Student: The target is a META domain-containing protein from a Microthrixaceae bacterium.

Target sequence: MQSDPLDATRWALEYLTLDGVSHMVSGRRVPEIAFLDGRVSADDGVNFAEGTYELEKDSFSASVSSTTSLSYPQEALPEHDLFEHLSSAHAAVLHGDFLHLRFGEGDNELVYHYEEEGAPA

Starting minibinder: NEEEEEEEEEYTDEELDLMRDIYRYLFKYMGGDSAYYMAILMLRLKGAKNSKERIEALKSFYAALQQ

Co-folded model of the target and the binder:
């Protein structure tokens, strides 16, 4: 009974909803998030961050810090604020092959699709 | 005596793809030390003068990890 459904999984960002408006990921590199042994790693298509997470039922929290400081392209994309959104996440809901991380106040979420082990980059 | 120009160039897609491969490896196999290894990599990339040197540094770093 010690299972954590996120442990040892990797997910690719499908879309995000900001104040009720959904944005498909449009950059060449699809942001990923991975969970392992209470640790979380994420990227926003440019930079990478790591930290820890906790999940209890649907209650989720994560604390991540960037491990890189690469320059972003001139055209800003919605996913470039991903680490801020992740650090304010408070619920995780699994539905089918999708992970919904709800963050902030109102209608905000990151929606990731499950990736099989060994999926190409 | 040439002076270096600014270093405002963006990383290329090839560089970013290699960094993701390295990051996945570090996260999976280096545990809590993954951030430390990323810091070492970033320091080496800071010392590179151009994209060619960054690619060489990335490939060399990755190869050393995988042995």
């Amino acid at each position: 009974m010690q299972s954590d459904p996120l442990d040892a999984t990797r997910w690719a960002l499908e879309y995000l909803t900001l104040d009720g408006v959904s944005h498909m990921v449009s950059g060449r590199r699809v942001p990923e998030i991975a969970f392992l042994d209470g640790r979380v790693s994420a990227d926003d298509g440019v930079n990478f961050a790591e930290g820890t997470y906790e999940l209890e039922k649907d209650s989720f929290s994560a604390s991540v810090s960037s491990t890189t400081s690469l320059s972003y392209p001139q055209e800003a994309l919605p996913e470039h604020d991903l680490f801020e959104h992740l650090s304010s996440a408070h619920a995780a809901v699994l539905h089918g092959d999708f992970l919904h991380l709800r963050f902030g106040e109102g209608d905000n979420e990151l929606v990731y699709h499950y990736e099989e082990e060994g999926a190409p980059a | 005596n040439e002076e270096e120009e600014e270093e405002e160039e963006e990383y290329t897609d090839e560089e970013l793809d290699l960094m993701r491969d390295i990051y996945r490896y570090l996260f999976k196999y280096m545990g809590g030390d993954s951030a430390y290894y990323m810091a070492i990599l970033m320091l080496r990339l800071k010392g590179a003068k151009n994209s060619k040197e960054r690619i060489e540094a990335l490939k060399s770093f990755y190869a050393a990890l995988q042995q």

Tutor: None of these binders has been made or tested; all structures and outcomes are predictions.

Student: The first trial is D13I+D17Y+Y23P+R24V. Binder D13 and D17 form salt bridges with target R28, binder Y23 rests on target F48, and binder R24 pairs with target E32. What happens?

Tutor: It ranks far lower, and the model cannot place it reliably. Losing salt bridges and putting proline inside a helix could both hurt, but their effects cannot be separated.

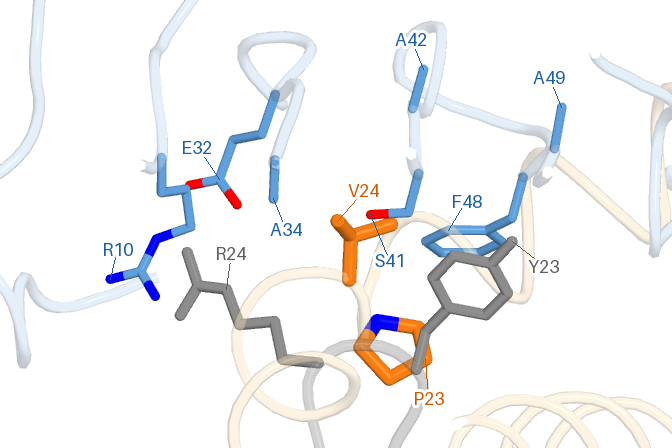
R24V and Y23P overlaid on the earlier pose near target E32 and F48, with old side chains gray, new ones orange and target residues blue. Only one of the repeated predictions is pictured each time, with dashes for its possible hydrogen bonds; some don't hold up in repeat predictions, and the text doesn't count them.

Student: What about R24S+S34A? Besides pairing with target E32, binder R24 touches target A121, while binder S34 hydrogen-bonds to target E50.

Tutor: That ranks worse. Binder S24 has no lasting contact, and A34 only grazes target E50. Either lost polar interaction could be responsible.

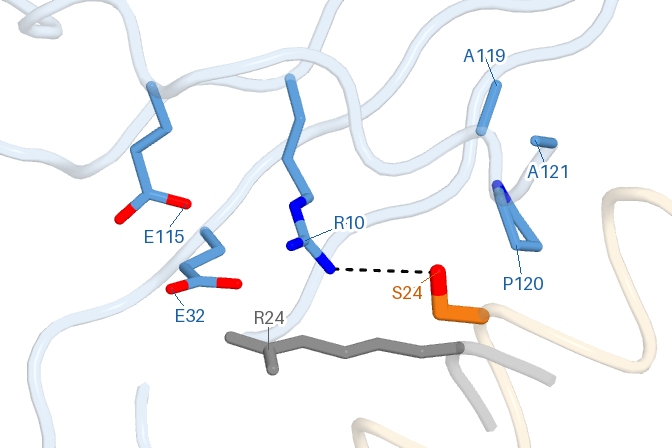
R24S beside target R10, E32 and A121.

Student: And R20Y? Binder R20 forms a salt bridge with target D43, hydrogen-bonds to the backbone of target V30, and lies against target E32 and F48.

Tutor: By the model, it is far less likely to bind, and no dependable pose emerges. This acidic spot probably needs a flexible, positive side chain rather than a bulky, neutral ring.

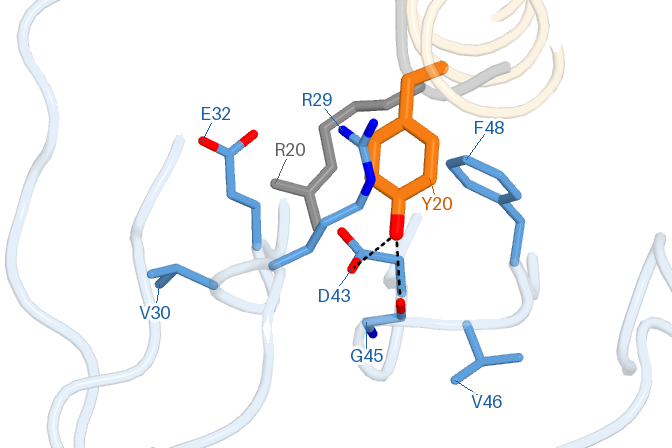
R20Y among target V30, E32, D43 and F48.

Student: E10S+R20K changes that arginine too, along with binder E10, which skims target Y72, P73 and Q74.

Tutor: It ranks about the same, so the starting design remains the incumbent. Binder K20 keeps the arginine's contacts and adds a salt bridge to target E32, supporting the idea that charge matters here. Binder S10 hardly meets the target.

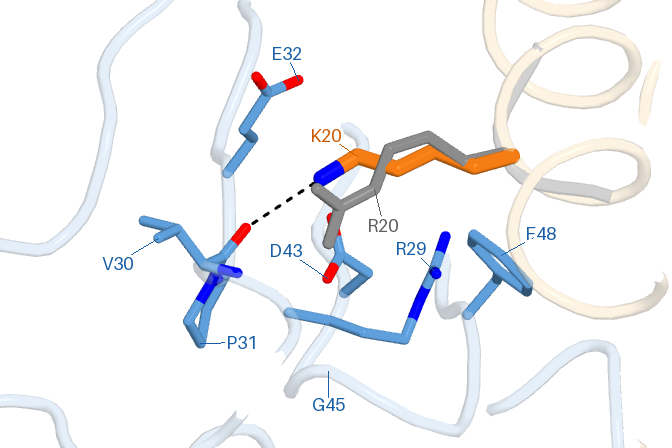
R20K with target V30, E32, D43 and F48.

Student: Next is E10R+D13E+G32V+A35M. Binder D13 pairs with target R28 and R29; the other positions only brush the target.

Tutor: This one ranks lower. Binder R10 and M35 reach target P73 and T67, respectively, but binder E13 loses the salt bridge to target R28, and binder V32 holds no contact. The new packing may not offset the losses.

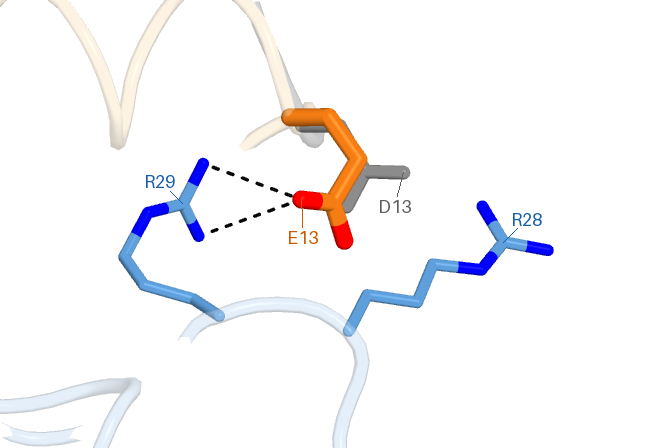
D13E beside target R28 and R29.

Student: How does D13E+L16P+R20L+F27M fare? Besides the charged pairs at 13 and 20, it alters binder L16, against target R29, and binder F27, nestled among target A34, F35, L36 and R39 to S41.

Tutor: It is predicted to bind far worse, with no trustworthy pose. The helical proline, lost positive charge and missing aromatic ring are all suspects.

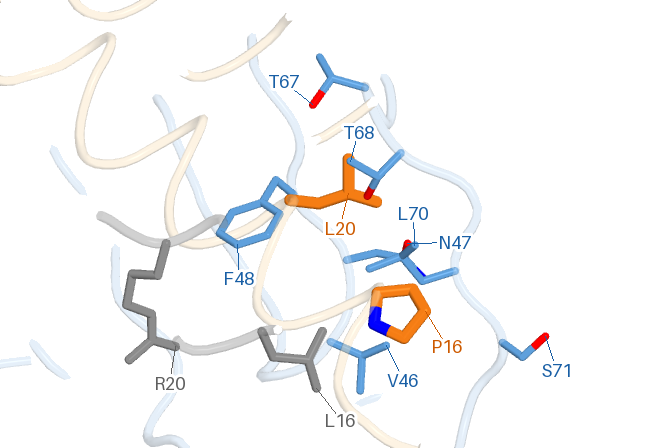
R20L and L16P overlaid on the earlier pose near target V46, F48 and L70.

Student: And L16P alone, replacing the leucine against target R29?

Tutor: It also ranks far lower and finds no reliable placement. Proline lacks the backbone NH that a helix needs, so it probably distorts the binder's main contact helix.

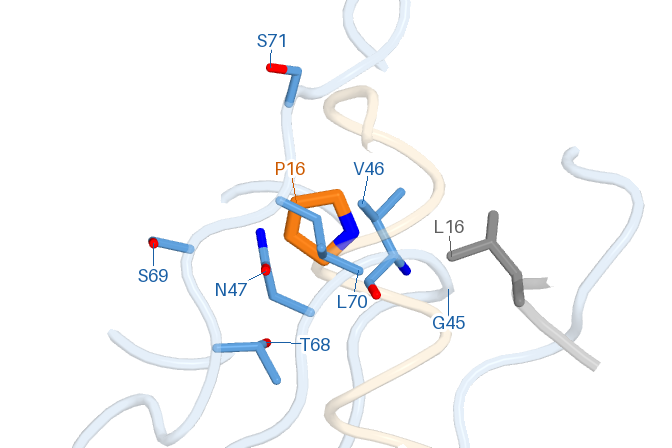
L16P overlaid on the earlier pose near target V46 and L70.

Student: Consider L16K+Y23W+F27L+S34A. The old residues touch target R29, F48, the strands around A34 and S41, and E50, respectively.

Tutor: The variant ranks far worse, and its position is uncertain. Lysine may repel target R29, tryptophan may crowd its site, and leucine may underfill the phenylalanine's place. No single cause is established.

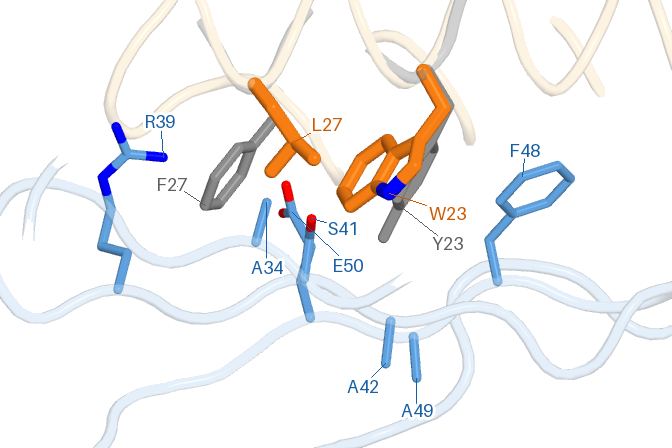
F27L and Y23W overlaid on the earlier pose near target A34, S41 and F48.

Student: What of M19L+L65V? Binder M19 lies against target F48 and L70, while binder L65 has no persistent target contact.

Tutor: It ranks far higher and becomes the incumbent. Binder L19 keeps target F48 but loses L70, and binder V65 stays off the interface. Less flexible leucine may fit more snugly, but the contacts don't explain the gain, and either mutation could contribute.

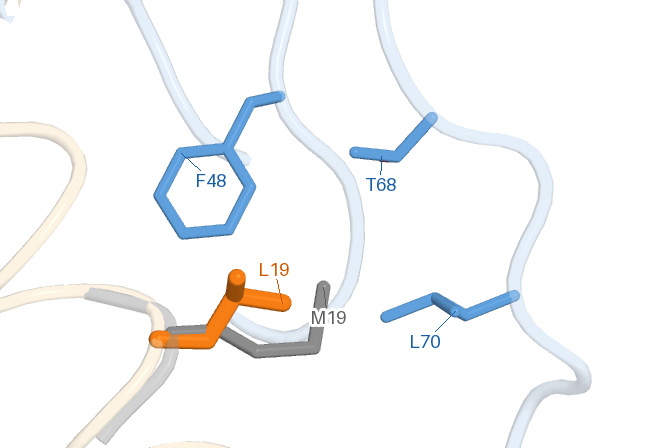
M19L near target F48, T68 and L70.

Student: On that incumbent, what does D13E do alone? The aspartate lies against target R28 and pairs with both R28 and R29.

Tutor: It ranks lower. Both salt bridges survive, but the packing against target R28 goes, and binder Y23 shifts its hydrogen bonds. The shorter acid seems to fit this spacing better.

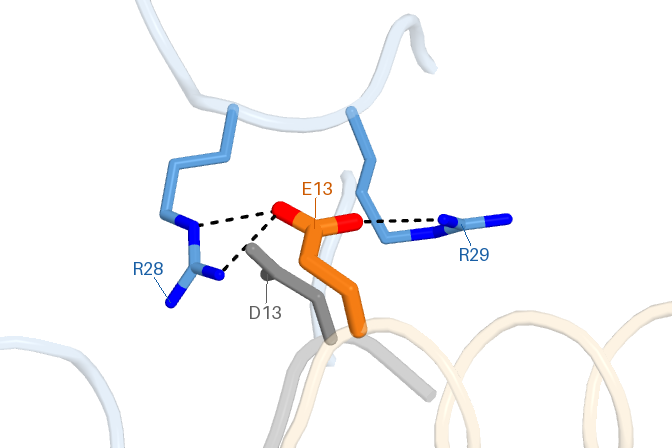
D13E with target R28 and R29.

Student: And Y11V, where the binder's tyrosine leans on target L70?

Tutor: The ranking is essentially unchanged, so the incumbent stays. Valine still touches target L70, suggesting that this contact needs no ring.

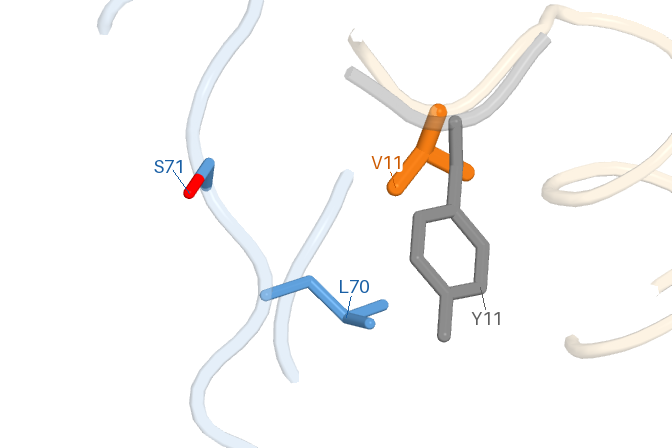
Y11V beside target L70 and S71.

Student: Then E10F+M42H? Binder E10 skims the loop around target P73, and binder M42 sits against target T68.

Tutor: By the model, it is less likely to bind. Binder F10 meets target P73 and binder H42 retains target T68, while binder Y23 loses its packing with target T67. Polar histidine may be a poorer fit than methionine, though that is not isolated.

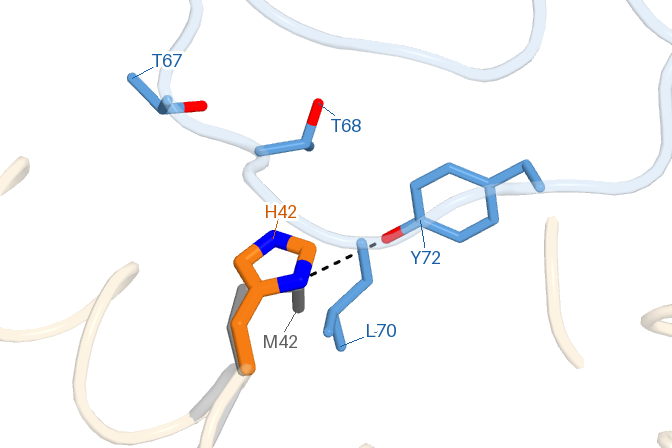
M42H near target T67, T68 and L70.

Student: Now E10Y+Y25F+K46E+A64E. Of these, only binder E10 meets the target, lightly, around P73.

Tutor: This ranks better and is the new incumbent. Binder Y10 lies along target S71, Y72 and P73, while the other replacements make no sustained contact. Rings often pack well against proline, but tyrosine cannot take the credit alone.

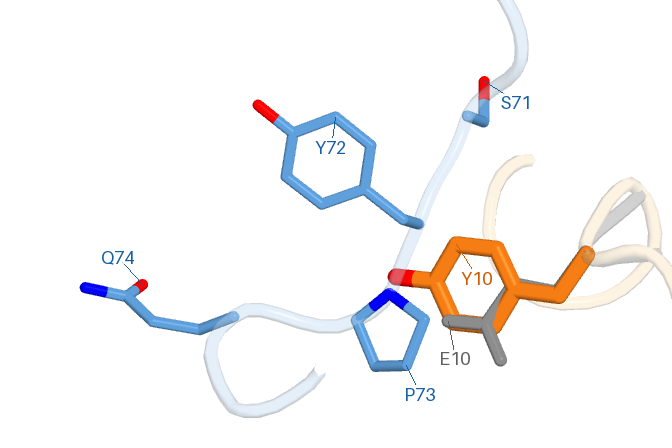
E10Y alongside target S71, Y72 and P73.

Student: What about Y11L+L19I, at the residues touching target L70 and F48?

Tutor: The pair is predicted to bind worse. Both contacts remain, but binder L16 loses target V46 and binder F27 loses target F35. Isoleucine branches near the backbone and may nudge the helix, though the loop mutation could also matter.

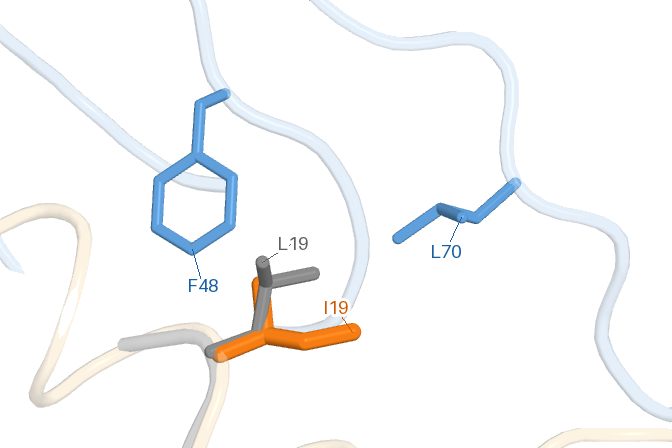
L19I near target F48 and L70.

Student: E46K restores the original lysine. Binder E46 has no regular partner on the target; does it matter?

Tutor: The reversal ranks lower. Lysine makes no lasting contact either, so direct contacts don't explain it. Glutamate may suit the binder's own fold, which suggests K46E contributed to the previous gain.

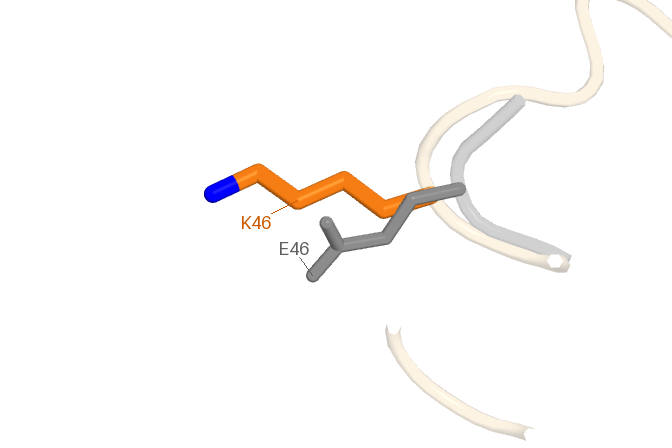
E46K, with no target residue close enough to draw.

Student: And Y10L+M42D? Binder Y10 covers target S71 to P73, and binder M42 touches target T68.

Tutor: It ranks far worse. Leucine keeps the loop contacts, whereas aspartate loses target T68. A short, charged side chain probably cannot replace methionine's nonpolar reach, although losing the tyrosine may also count.

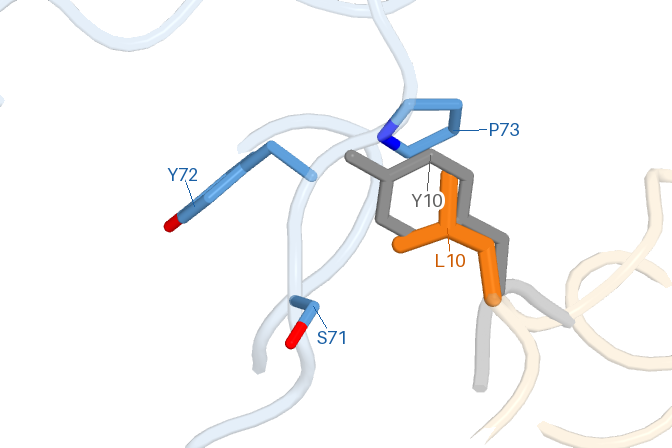
Y10L beside target S71, Y72 and P73.

Student: What does Y23N do? Binder Y23 now rests against target F48 and E50, hydrogen-bonding to the latter.

Tutor: It ranks higher and becomes the incumbent. Asparagine keeps target F48 and trades target E50 for a hydrogen bond to target S41. A compact polar group seems to suit this site better than a large ring.

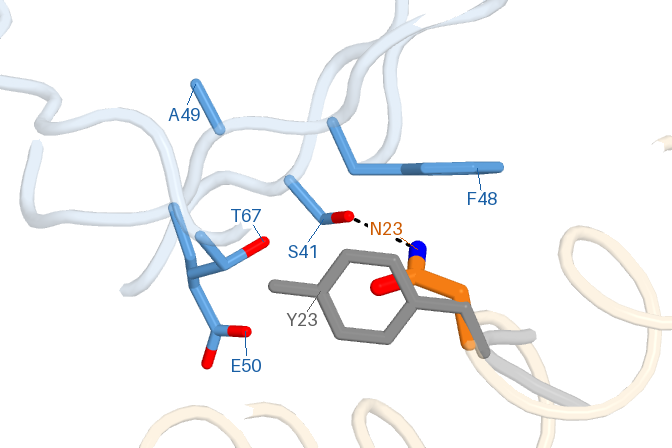
Y23N among target S41, F48 and E50.

Student: Which design is best overall?

Tutor: That one, carrying E10Y+M19L+Y23N+Y25F+K46E+A64E+L65V. It ranks far above the start, with a confidently predicted interface.

Final sequence: NEEEEEEEEYYTDEELDLLRDINRFLFKYMGGDSAYYMAILMLRLEGAKNSKERIEALKSFYAEVQQ

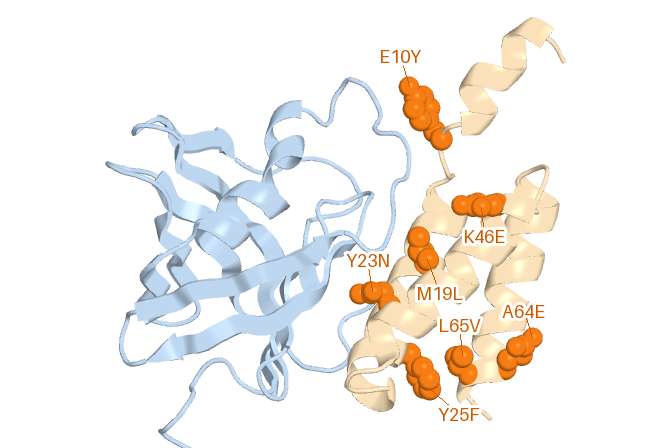
The final complex, with the target pale blue, the binder pale orange and changed side chains as orange spheres.

Student: So what does this target want from a binder?

Tutor: The predictions favor an intact helix with complementary charges: aspartates at binder 13 and 17 facing target R28 and R29, arginine or lysine at binder 20 facing target E32 and D43, and arginine at binder 24 beside target E32. Binder L19 and a small, polar N23 meet target F48, with N23 also bonding to target S41. Binder F27 covers the neighboring strands, though it was never changed alone.

Around that core, the best design has binder Y10 along target S71 to P73, a hydrophobic residue at binder 11 against target L70, binder S34 bonding to target E50, and binder M38 and M42 against target T68. Away from the interface, glutamate is favored over lysine at binder 46.

The predictions argue against proline in the contact helix, losing the positive charge at binder 20, lengthening binder D13 and, less certainly, putting polar or charged side chains at binder 42.